The target is the lasso peptide biosynthesis B2 protein from Alphaproteobacteria, possibly a single domain of it.

Target sequence: MGTSLLIRVLGMQRSIGIVWWISARFPAPPLAASTDSLAERQARVIAAVAERLPRRPTCLPRALVLAGLLRRRRRVAELCVGARVAGGFGAHAWVEVDGRPVHEEADPASRYGCLWRLPTIGR

Starting binder, 64 residues: MNENDEKFESKEAKEAKEELIKLAKKKLSGGKLSDEERDKAKEKFNILLDKGKEKYFDDAAADD

A model of the two together, with the target as the first chain:
Amino acid sequence: MGTSLLIRVLGMQRSIGIVWWISARFPAPPLAASTDSLAERQARVIAAVAERLPRRPTCLPRALVLAGLLRRRRRVAELCVGARVAGGFGAHAWVEVDGRPVHEEADPASRYGCLWRLPTIGR
Amino acid sequence: MNENDEKFESKEAKEAKEELIKLAKKKLSGGKLSDEERDKAKEKFNILLDKGKEKYFDDAAADD
């Protein structure tokens, strides 16, 4: 997965643009699975791949890949980026389907103020 | 990462963090962000990635 390298070199805005363009130009075949089920399975695959990498990617490249995969299959979801204040500054990125976070143990919006959202469907 | 990189934070990164903290406090207290405030947050996240790479991003949502 080159998405972590992409973010390190190009930053968030350019990386999102590349992933969004690729996912629009190279759609994936439809699947019968619900968006919730697909998102959870893909999140588990991404996590498993991330564990095998020499540098484990953070939440941002993982969330971006998941959002891109859902966009390739024309599924409604949102890429979310927020910041926490308690316990020191930290940023977090995650994906929501129907307002519910995917593959998160706790609701990120309760600890991170969600400051920016990008829907997978639209432009 | 050497010790100097860990102890030093660029002025731009520090300012971006402060702005994001301000916006996060507003959002967490139940406030709503204007479109301009959301665009500012996007810009500041990009600054943090440029200056500190992914070190400002948590591996997973904080849980305690």
């Amino acid at each position: 997965m080159g998405t972590s390298l992409l973010i390190r070199v190009l930053g968030m805005q350019r990386s999102i643009g590349i992933v969004w363009w690729i996912s629009a130009r190279f759609p994936a075949p439809p699947l019968a699975a619900s968006t919730d089920s697909l998102a959870e399975r893909q999140a588990r695959v991404i996590a498993a791949v991330a564990e095998r990498l020499p540098r484990r990617p953070t939440c941002l490249p993982r969330a971006l890949v998941l959002a891109g995969l859902l966009r390739r299959r024309r599924r409604v979801a949102e890429l979310c980026v927020g910041a926490r204040v308690a316990g020191g500054f930290g940023a977090h990125a995650w994906v929501e389907v129907d307002g519910r976070p995917v593959h998160e143990e706790a609701d990120p919006a309760s600890r991170y103020g969600c400051l920016w959202r990008l829907p997978t469907i639209g432009r | 990462m050497n010790e100097n990189d860990e102890k030093f934070e660029s002025k731009e990164a520090k300012e971006a963090k402060e702005e994001l903290i301000k916006l996060a406090k507003k959002k967490l207290s139940g406030g709503k962000l204007s479109d301009e405030e959301r665009d500012k947050a996007k810009e500041k996240f990009n600054i943090l990635l440029d200056k500190g790479k992914e070190k400002y991003f948590d591996d997973a949502a904080a849980d305690d």

Every structure and every effect described here is a model's prediction, and none has been tested in the laboratory.

## Round 1: Positions 17, 28, 49 and 64

Problem: The starting design is the first baseline. What happens with arginine in place of Lys17 and valine in place of Leu28 on helix 2, glutamate in place of Leu49 on helix 3, and lysine in place of Asp64 at the chain end?

Solution: Together these swaps are predicted to be harmful, so the baseline stays. Leu49 packs against the target's Ile7, Met12 and Leu60. Glu49 keeps Met12 and hydrogen-bonds to its backbone, but loses Ile7 and Leu60. A charged side chain probably suits this nonpolar patch poorly, though four swaps share the result.

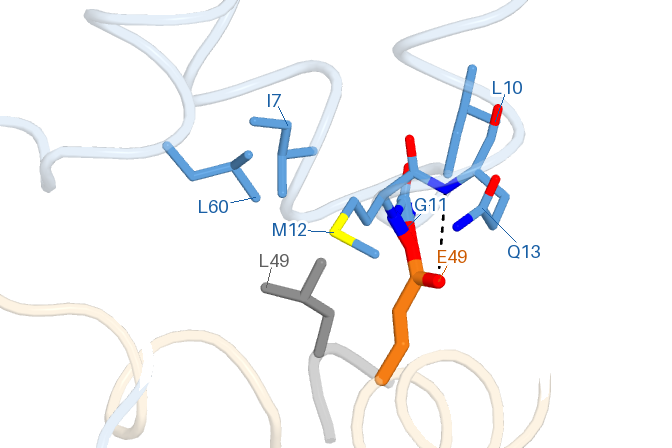
Glutamate in place of the binder's Leu49, near target Ile7, Met12 and Leu60 (old side chain gray, new one orange, target blue). Throughout, dashed lines are the polar contacts of just the one model drawn; some don't hold up in repeat predictions, and the text doesn't count them.

## Round 2: Positions 25, 28, 54 and 56

Problem: How does the baseline respond to arginine in place of Lys25 and valine in place of Leu28 on helix 2, with methionine in place of Glu54 and tryptophan in place of Tyr56 in the loop after helix 3?

Solution: The set is predicted to be harmless, with no real gain, and the baseline stays. The binder shifts on the target. Trp56 leaves Phe89 and reaches Cys59, Leu60, Val81 and His92, while Met54 gives up Glu54's salt bridge with the target's Arg8. New nonpolar contact may be offsetting the lost charge pair.

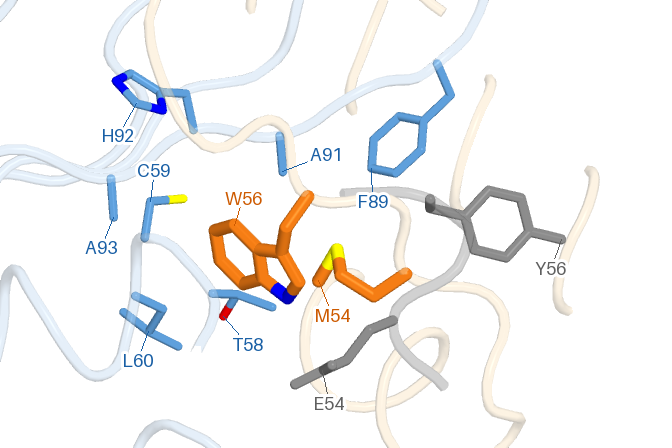
Tryptophan in place of Tyr56 and methionine in place of Glu54, with the old binder laid onto the new pose, near target Cys59, Leu60, Phe89 and Ala91.

## Round 3: Positions 21, 41, 54 and 57

Problem: What is the effect of glutamate in place of Ile21 on helix 2, tryptophan in place of Ala41 on helix 3, and glutamine in place of Glu54 and isoleucine in place of Phe57 in the following loop?

Solution: This combination is predicted to destabilize the complex, and the baseline is kept. Its placement is too uncertain for new contacts to be read. At stake are Ile21's packing on the target's Val85 and Phe89, Ala41's on Leu115, Glu54's salt bridge with Arg8, and Phe57's packing on Cys59, Leu60, Val81 and Ala91. A charge at position 21, facing nonpolar residues, is one plausible problem among several.

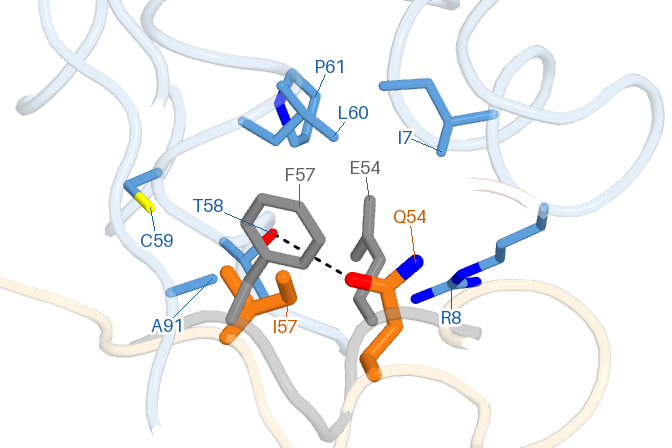
Isoleucine in place of Phe57 and glutamine in place of Glu54, near target Arg8, Cys59, Leu60 and Ala91.

## Round 4: Positions 25, 49, 58 and 62

Problem: Does the design change with arginine in place of Lys25 on helix 2, isoleucine in place of Leu49 on helix 3, and histidine in place of Asp58 and aspartate in place of Ala62 in the tail?

Solution: Predicted affinity is about level, so the baseline does not move. Asp58 loses its salt bridge with the target's Arg84 and its contacts with Tyr112. His58 keeps the backbone pairing with Ala91 and adds a backbone hydrogen bond to His92. Ile49 still covers Met12 and Leu60, and Arg25 still packs on Val85. The retained backbone pairing may help explain why losing a charge pair costs so little.

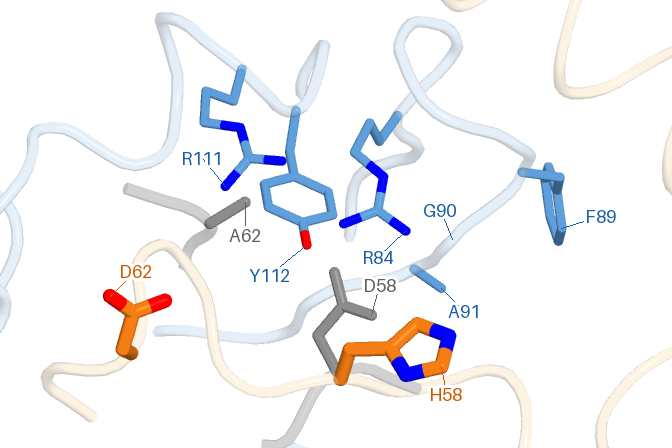
Histidine in place of Asp58 and aspartate in place of Ala62, near target Arg84, Ala91 and Tyr112.

## Round 5: Positions 38, 56, 58 and 59

Problem: What follows from tyrosine in place of Arg38 on helix 3, with asparagine in place of Tyr56, valine in place of Asp58 and serine in place of Asp59 in the loop?

Solution: The four swaps are computed to be unfavorable, and the baseline remains. No trustworthy new contacts emerge. In the baseline, Tyr56 packs on the target's Phe89, while Asp58 and Asp59 form salt bridges with Arg84 and Arg56. Asparagine lacks an aromatic ring, and valine and serine carry no charge, so both kinds of contact are probably weakened.

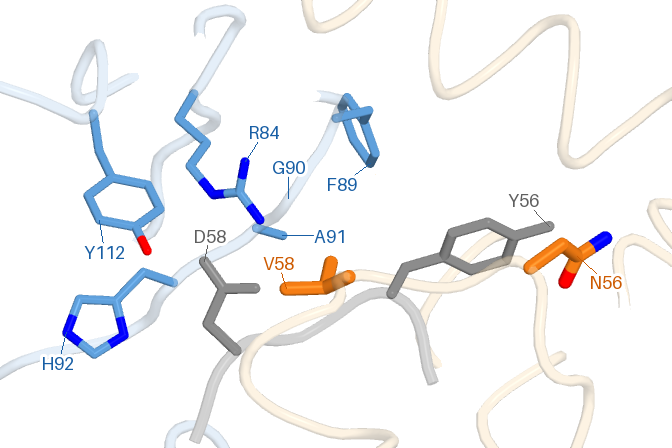
Valine in place of Asp58 and asparagine in place of Tyr56, laid onto the earlier design's pose, near target Arg84, Phe89 and Ala91.

## Round 6: Positions 20, 25, 28 and 45

Problem: Can the baseline take glutamine in place of Leu20, glycine in place of Lys25 and phenylalanine in place of Leu28 on helix 2, plus leucine in place of Phe45 on helix 3?

Solution: Predicted affinity is far lower, and the baseline holds. The variant cannot be placed reliably. Phe45 normally touches the target's Met12, Val81, Gly82, Ala91 and Leu115, and Leu20 packs on Phe89. Losing an aromatic ring at 45 and gaining polarity at 20 could both hurt, but the result cannot be divided among the swaps.

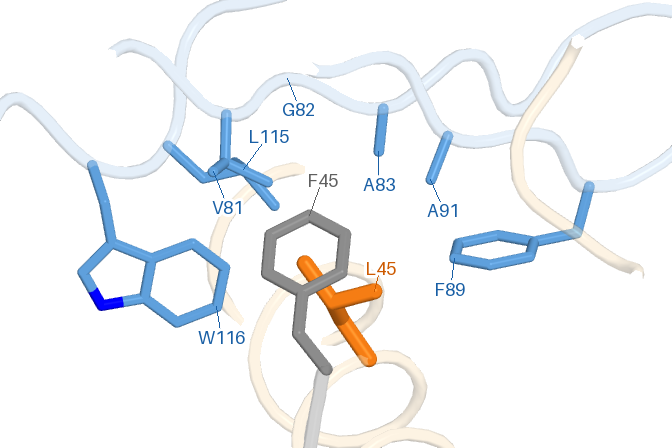
Leucine in place of Phe45, near target Val81, Gly82, Ala91 and Leu115.

## Round 7: Positions 21, 46, 50 and 53

Problem: What do methionine in place of Ile21 on helix 2, methionine in place of Asn46 and valine in place of Asp50 on helix 3, and alanine in place of Lys53 in the loop do together?

Solution: They are predicted to be helpful, and the variant becomes the new baseline. Asn46 gives up hydrogen bonds to the backbone of the target's Met12 and Gln13, while Met46 packs on Gln13 and Trp116. Met21 keeps Val85 and Phe89. Lys53's hydrogen bond to Arg8's backbone disappears. A larger nonpolar side chain beside Trp116 may outweigh the lost hydrogen bonds, although no single swap is isolated.

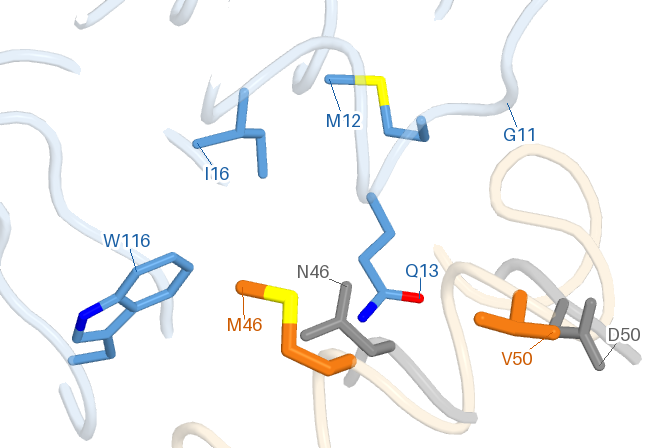
Methionine in place of Asn46 and valine in place of Asp50, near target Met12, Gln13 and Trp116.

## Round 8: Positions 23, 42, 57 and 60

Problem: How does the new baseline fare with tryptophan in place of Leu23 on helix 2, arginine in place of Lys42 on helix 3, and alanine in place of Phe57 and aspartate in place of Ala60 in the loop?

Solution: The set is predicted to destabilize the complex badly, so it is dropped. Its contacts cannot be read with confidence. Phe57 packs on the target's Cys59, Leu60, Val81, Ala91 and His92, and alanine is too small to fill the same space. That is a likely contributor, not a proven cause.

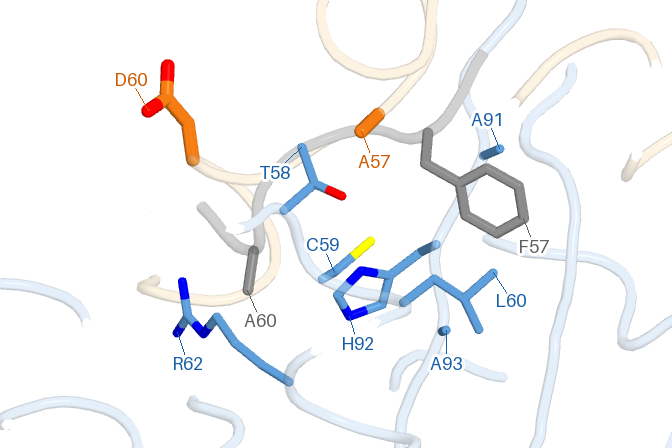
Alanine in place of Phe57 and aspartate in place of Ala60, near target Cys59, Leu60, Arg62 and His92.

## Round 9: Position 49

Problem: What does threonine in place of Leu49 on helix 3 do by itself?

Solution: This swap is computed to be unfavorable, and the baseline stays. Leu49 packs on the target's Met12 and Leu60. Thr49 keeps Met12 and hydrogen-bonds to its backbone, but loses Leu60. A smaller, more polar side chain probably covers this nonpolar patch less well.

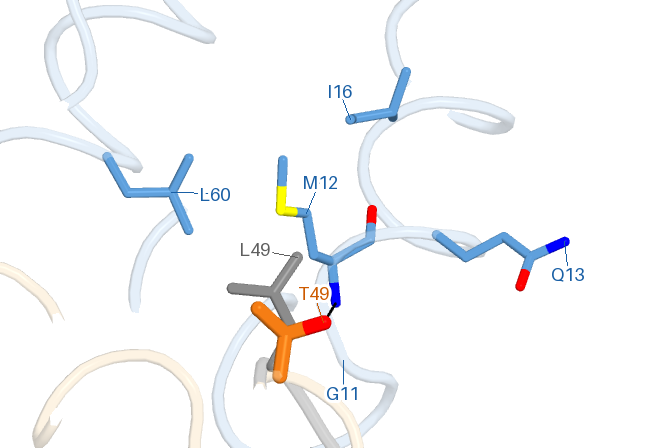
Threonine in place of Leu49, near target Met12, Gln13 and Leu60.

## Round 10: Positions 21, 38, 48 and 56

Problem: What is the result of alanine in place of Met21 on helix 2, phenylalanine in place of Arg38 and methionine in place of Leu48 on helix 3, and leucine in place of Tyr56 in the loop?

Solution: Predicted affinity drops sharply, and the baseline survives. The new placement is unreliable. In the baseline, Met21, Leu48 and Tyr56 all pack on the target's Phe89. Shrinking one and removing the ring from another may loosen that cluster, but the swaps cannot be separated.

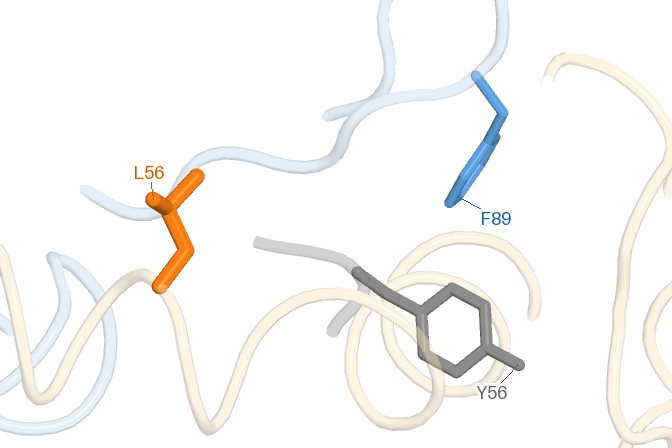
Leucine in place of Tyr56, laid onto the earlier design's pose, near target Phe89.

## Round 11: Position 57

Problem: Is valine in place of Phe57, in the loop after helix 3, a workable single swap?

Solution: It is predicted to be harmful, so Phe57 remains in the baseline. Phe57 packs on the target's Cys59, Leu60, Val81, Ala91 and His92, whereas Val57 makes only slight contact with Thr58, Cys59 and Ala91. The smaller, non-aromatic side chain probably leaves the site underfilled.

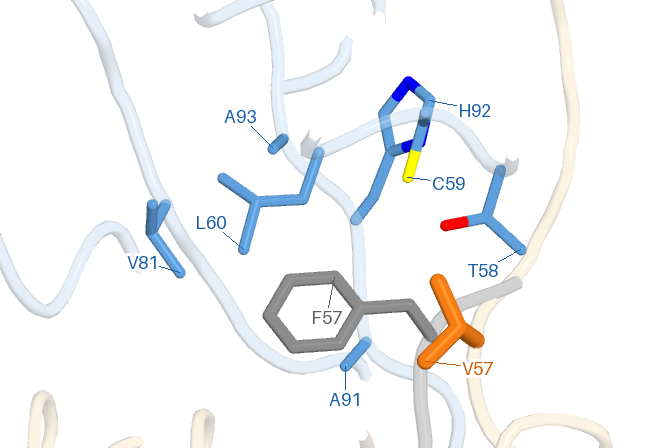
Valine in place of Phe57, near target Cys59, Leu60, Val81, Ala91 and His92.

## Round 12: Position 60

Problem: What changes with glycine in place of Ala60, near the end of the binder?

Solution: The swap is predicted to be harmless, neither better nor worse, and the baseline is unchanged. Ala60 only grazes the target's Cys59, Arg62, His92 and Glu104; Gly60 only grazes His92, Arg111 and Tyr112. With so little contact on either side, a small effect is unsurprising.

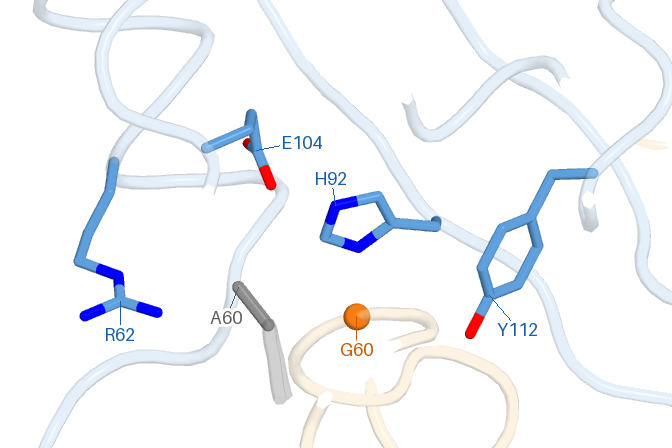
Glycine in place of Ala60, near target Arg62, His92, Glu104 and Tyr112.

## Round 13: Positions 17, 21, 46 and 62

Problem: How does the baseline handle tyrosine in place of Lys17 and valine in place of Met21 on helix 2, asparagine in place of Met46 on helix 3, and glutamate in place of Ala62 in the tail?

Solution: Together they are predicted to be very harmful, and the baseline stays. Tyr17 still meets the target's Phe89, and Val21 still meets Val85 and Phe89. Asn46 regains a hydrogen bond to Gln13's backbone but loses Trp116. That lost nonpolar contact may matter, yet the listed changes look modest for so large a drop.

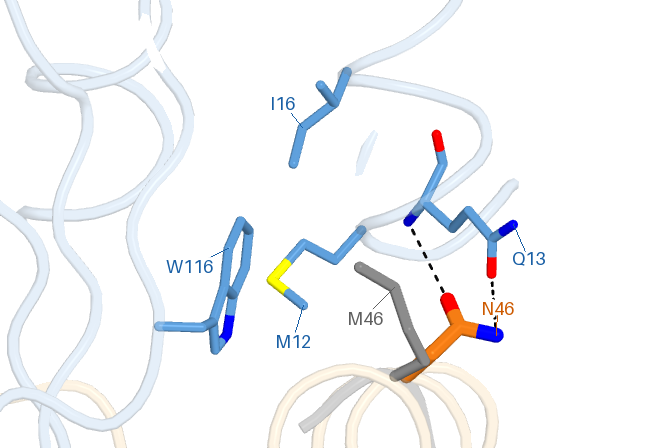
Asparagine in place of Met46, near target Met12, Gln13 and Trp116.

## Round 14: Positions 27, 41, 45 and 46

Problem: What happens with alanine in place of Lys27 on helix 2, and tyrosine in place of Ala41, tyrosine in place of Phe45 and asparagine in place of Met46 on helix 3?

Solution: The combination is computed to be strongly unfavorable, and the baseline is retained. No dependable contacts can be assigned to it. Ala41 and Phe45 both pack on the target's Leu115, with Phe45 also on Val81 and Gly82. Extra bulk at 41 and an added hydroxyl at 45 may fit this nonpolar area badly, but the swaps are not separated.

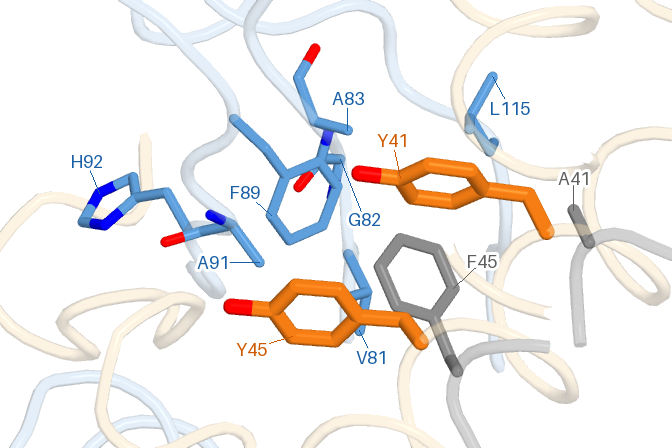
Tyrosines in place of Phe45 and Ala41, laid onto the earlier design's pose, near target Val81, Gly82 and Leu115.

## Round 15: Position 49

Problem: What does isoleucine in place of Leu49 on helix 3 do when tried alone?

Solution: It is predicted to stabilize the complex, and Ile49 enters the baseline. Both side chains pack on the target's Met12 and Leu60, so the contacts do not explain the gain. They show only that a nonpolar side chain of the same size keeps the patch covered.

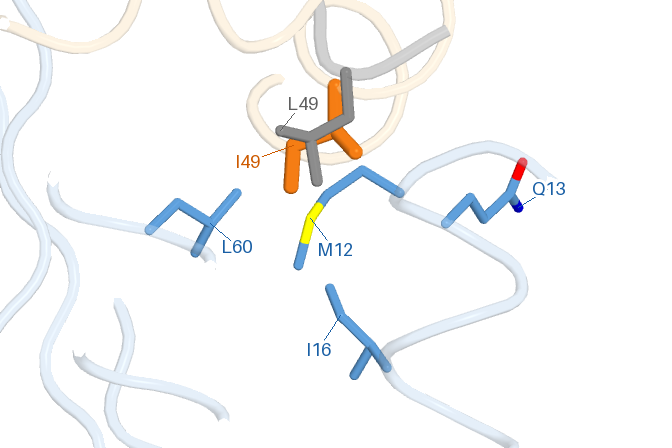
Isoleucine in place of Leu49, near target Met12, Gln13 and Leu60.

## Round 16: Positions 17, 25, 58 and 60

Problem: What do arginines in place of Lys17 and Lys25 on helix 2, histidine in place of Asp58 and proline in place of Ala60 in the loop do to the baseline?

Solution: Predicted affinity is higher, and all four swaps are carried forward. Arg17 and Arg25 keep their packing on the target's Phe89 and Val85. His58 loses the salt bridge with Arg84 but keeps the backbone pairing with Ala91 and gains a backbone hydrogen bond to His92. Pro60 moves from Arg62 to His92. Closer contact around His92 may contribute, though the credit is shared.

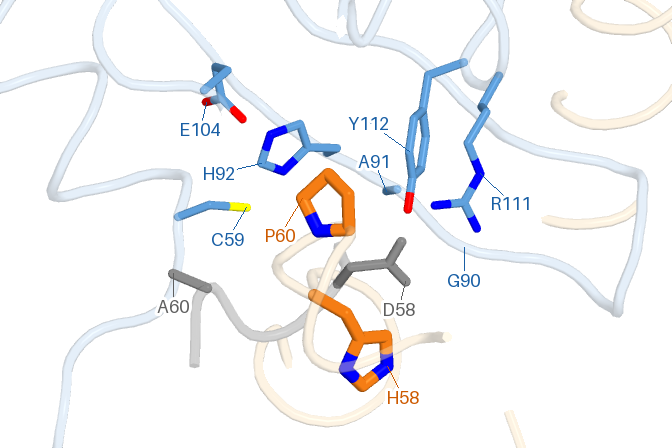
Histidine in place of Asp58 and proline in place of Ala60, near target Ala91, His92 and Tyr112.

## The resulting design

The baseline after round 16 is the best design overall, and it is predicted to be far better than the start.

Final binder: MNENDEKFESKEAKEAREELMKLARKKLSGGKLSDEERDKAKEKFMILIVKGAEKYFHDPAADD

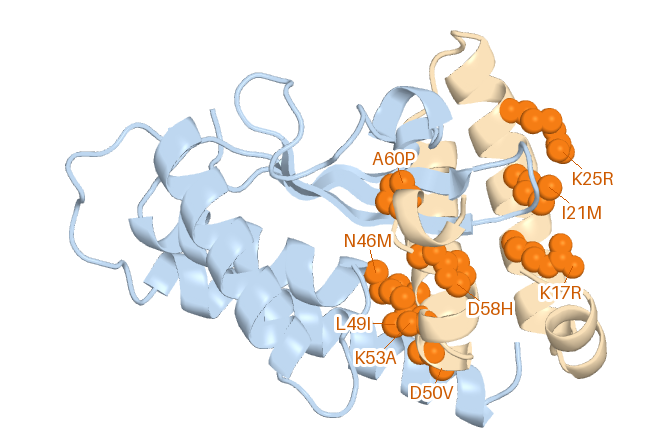
The whole final complex, with the target pale blue, the binder pale orange and the side chains that differ from the start as orange spheres.

## What this target wants from a binder

The predictions favor a largely nonpolar interface. The clearest lessons come from single swaps. Position 57 wants phenylalanine against the target's Cys59, Leu60, Val81, Ala91 and His92, since valine alone is worse. Position 49 wants a nonpolar side chain over Met12 and Leu60: isoleucine beats leucine, and threonine falls behind.

Other lessons are tentative because swaps came together. Phe45 is worth keeping in the pocket around Val81, Gly82 and Leu115, and small Ala41 beside it. Methionine looks suitable at 46, near Trp116, and at 21, near Val85 and Phe89. An aromatic side chain at 56 seems sensible, as tyrosine and tryptophan both hold up. Arginine is tolerated at 25, and histidine at 58, where the backbone pairing with Ala91 persists. Position 60 accepts glycine, and proline appears in the best design.

What to avoid is charge or added polarity over the nonpolar patches, and shrinking the side chain at 57. A new hydrogen bond does not reliably repay lost nonpolar contact, as threonine at 49 shows.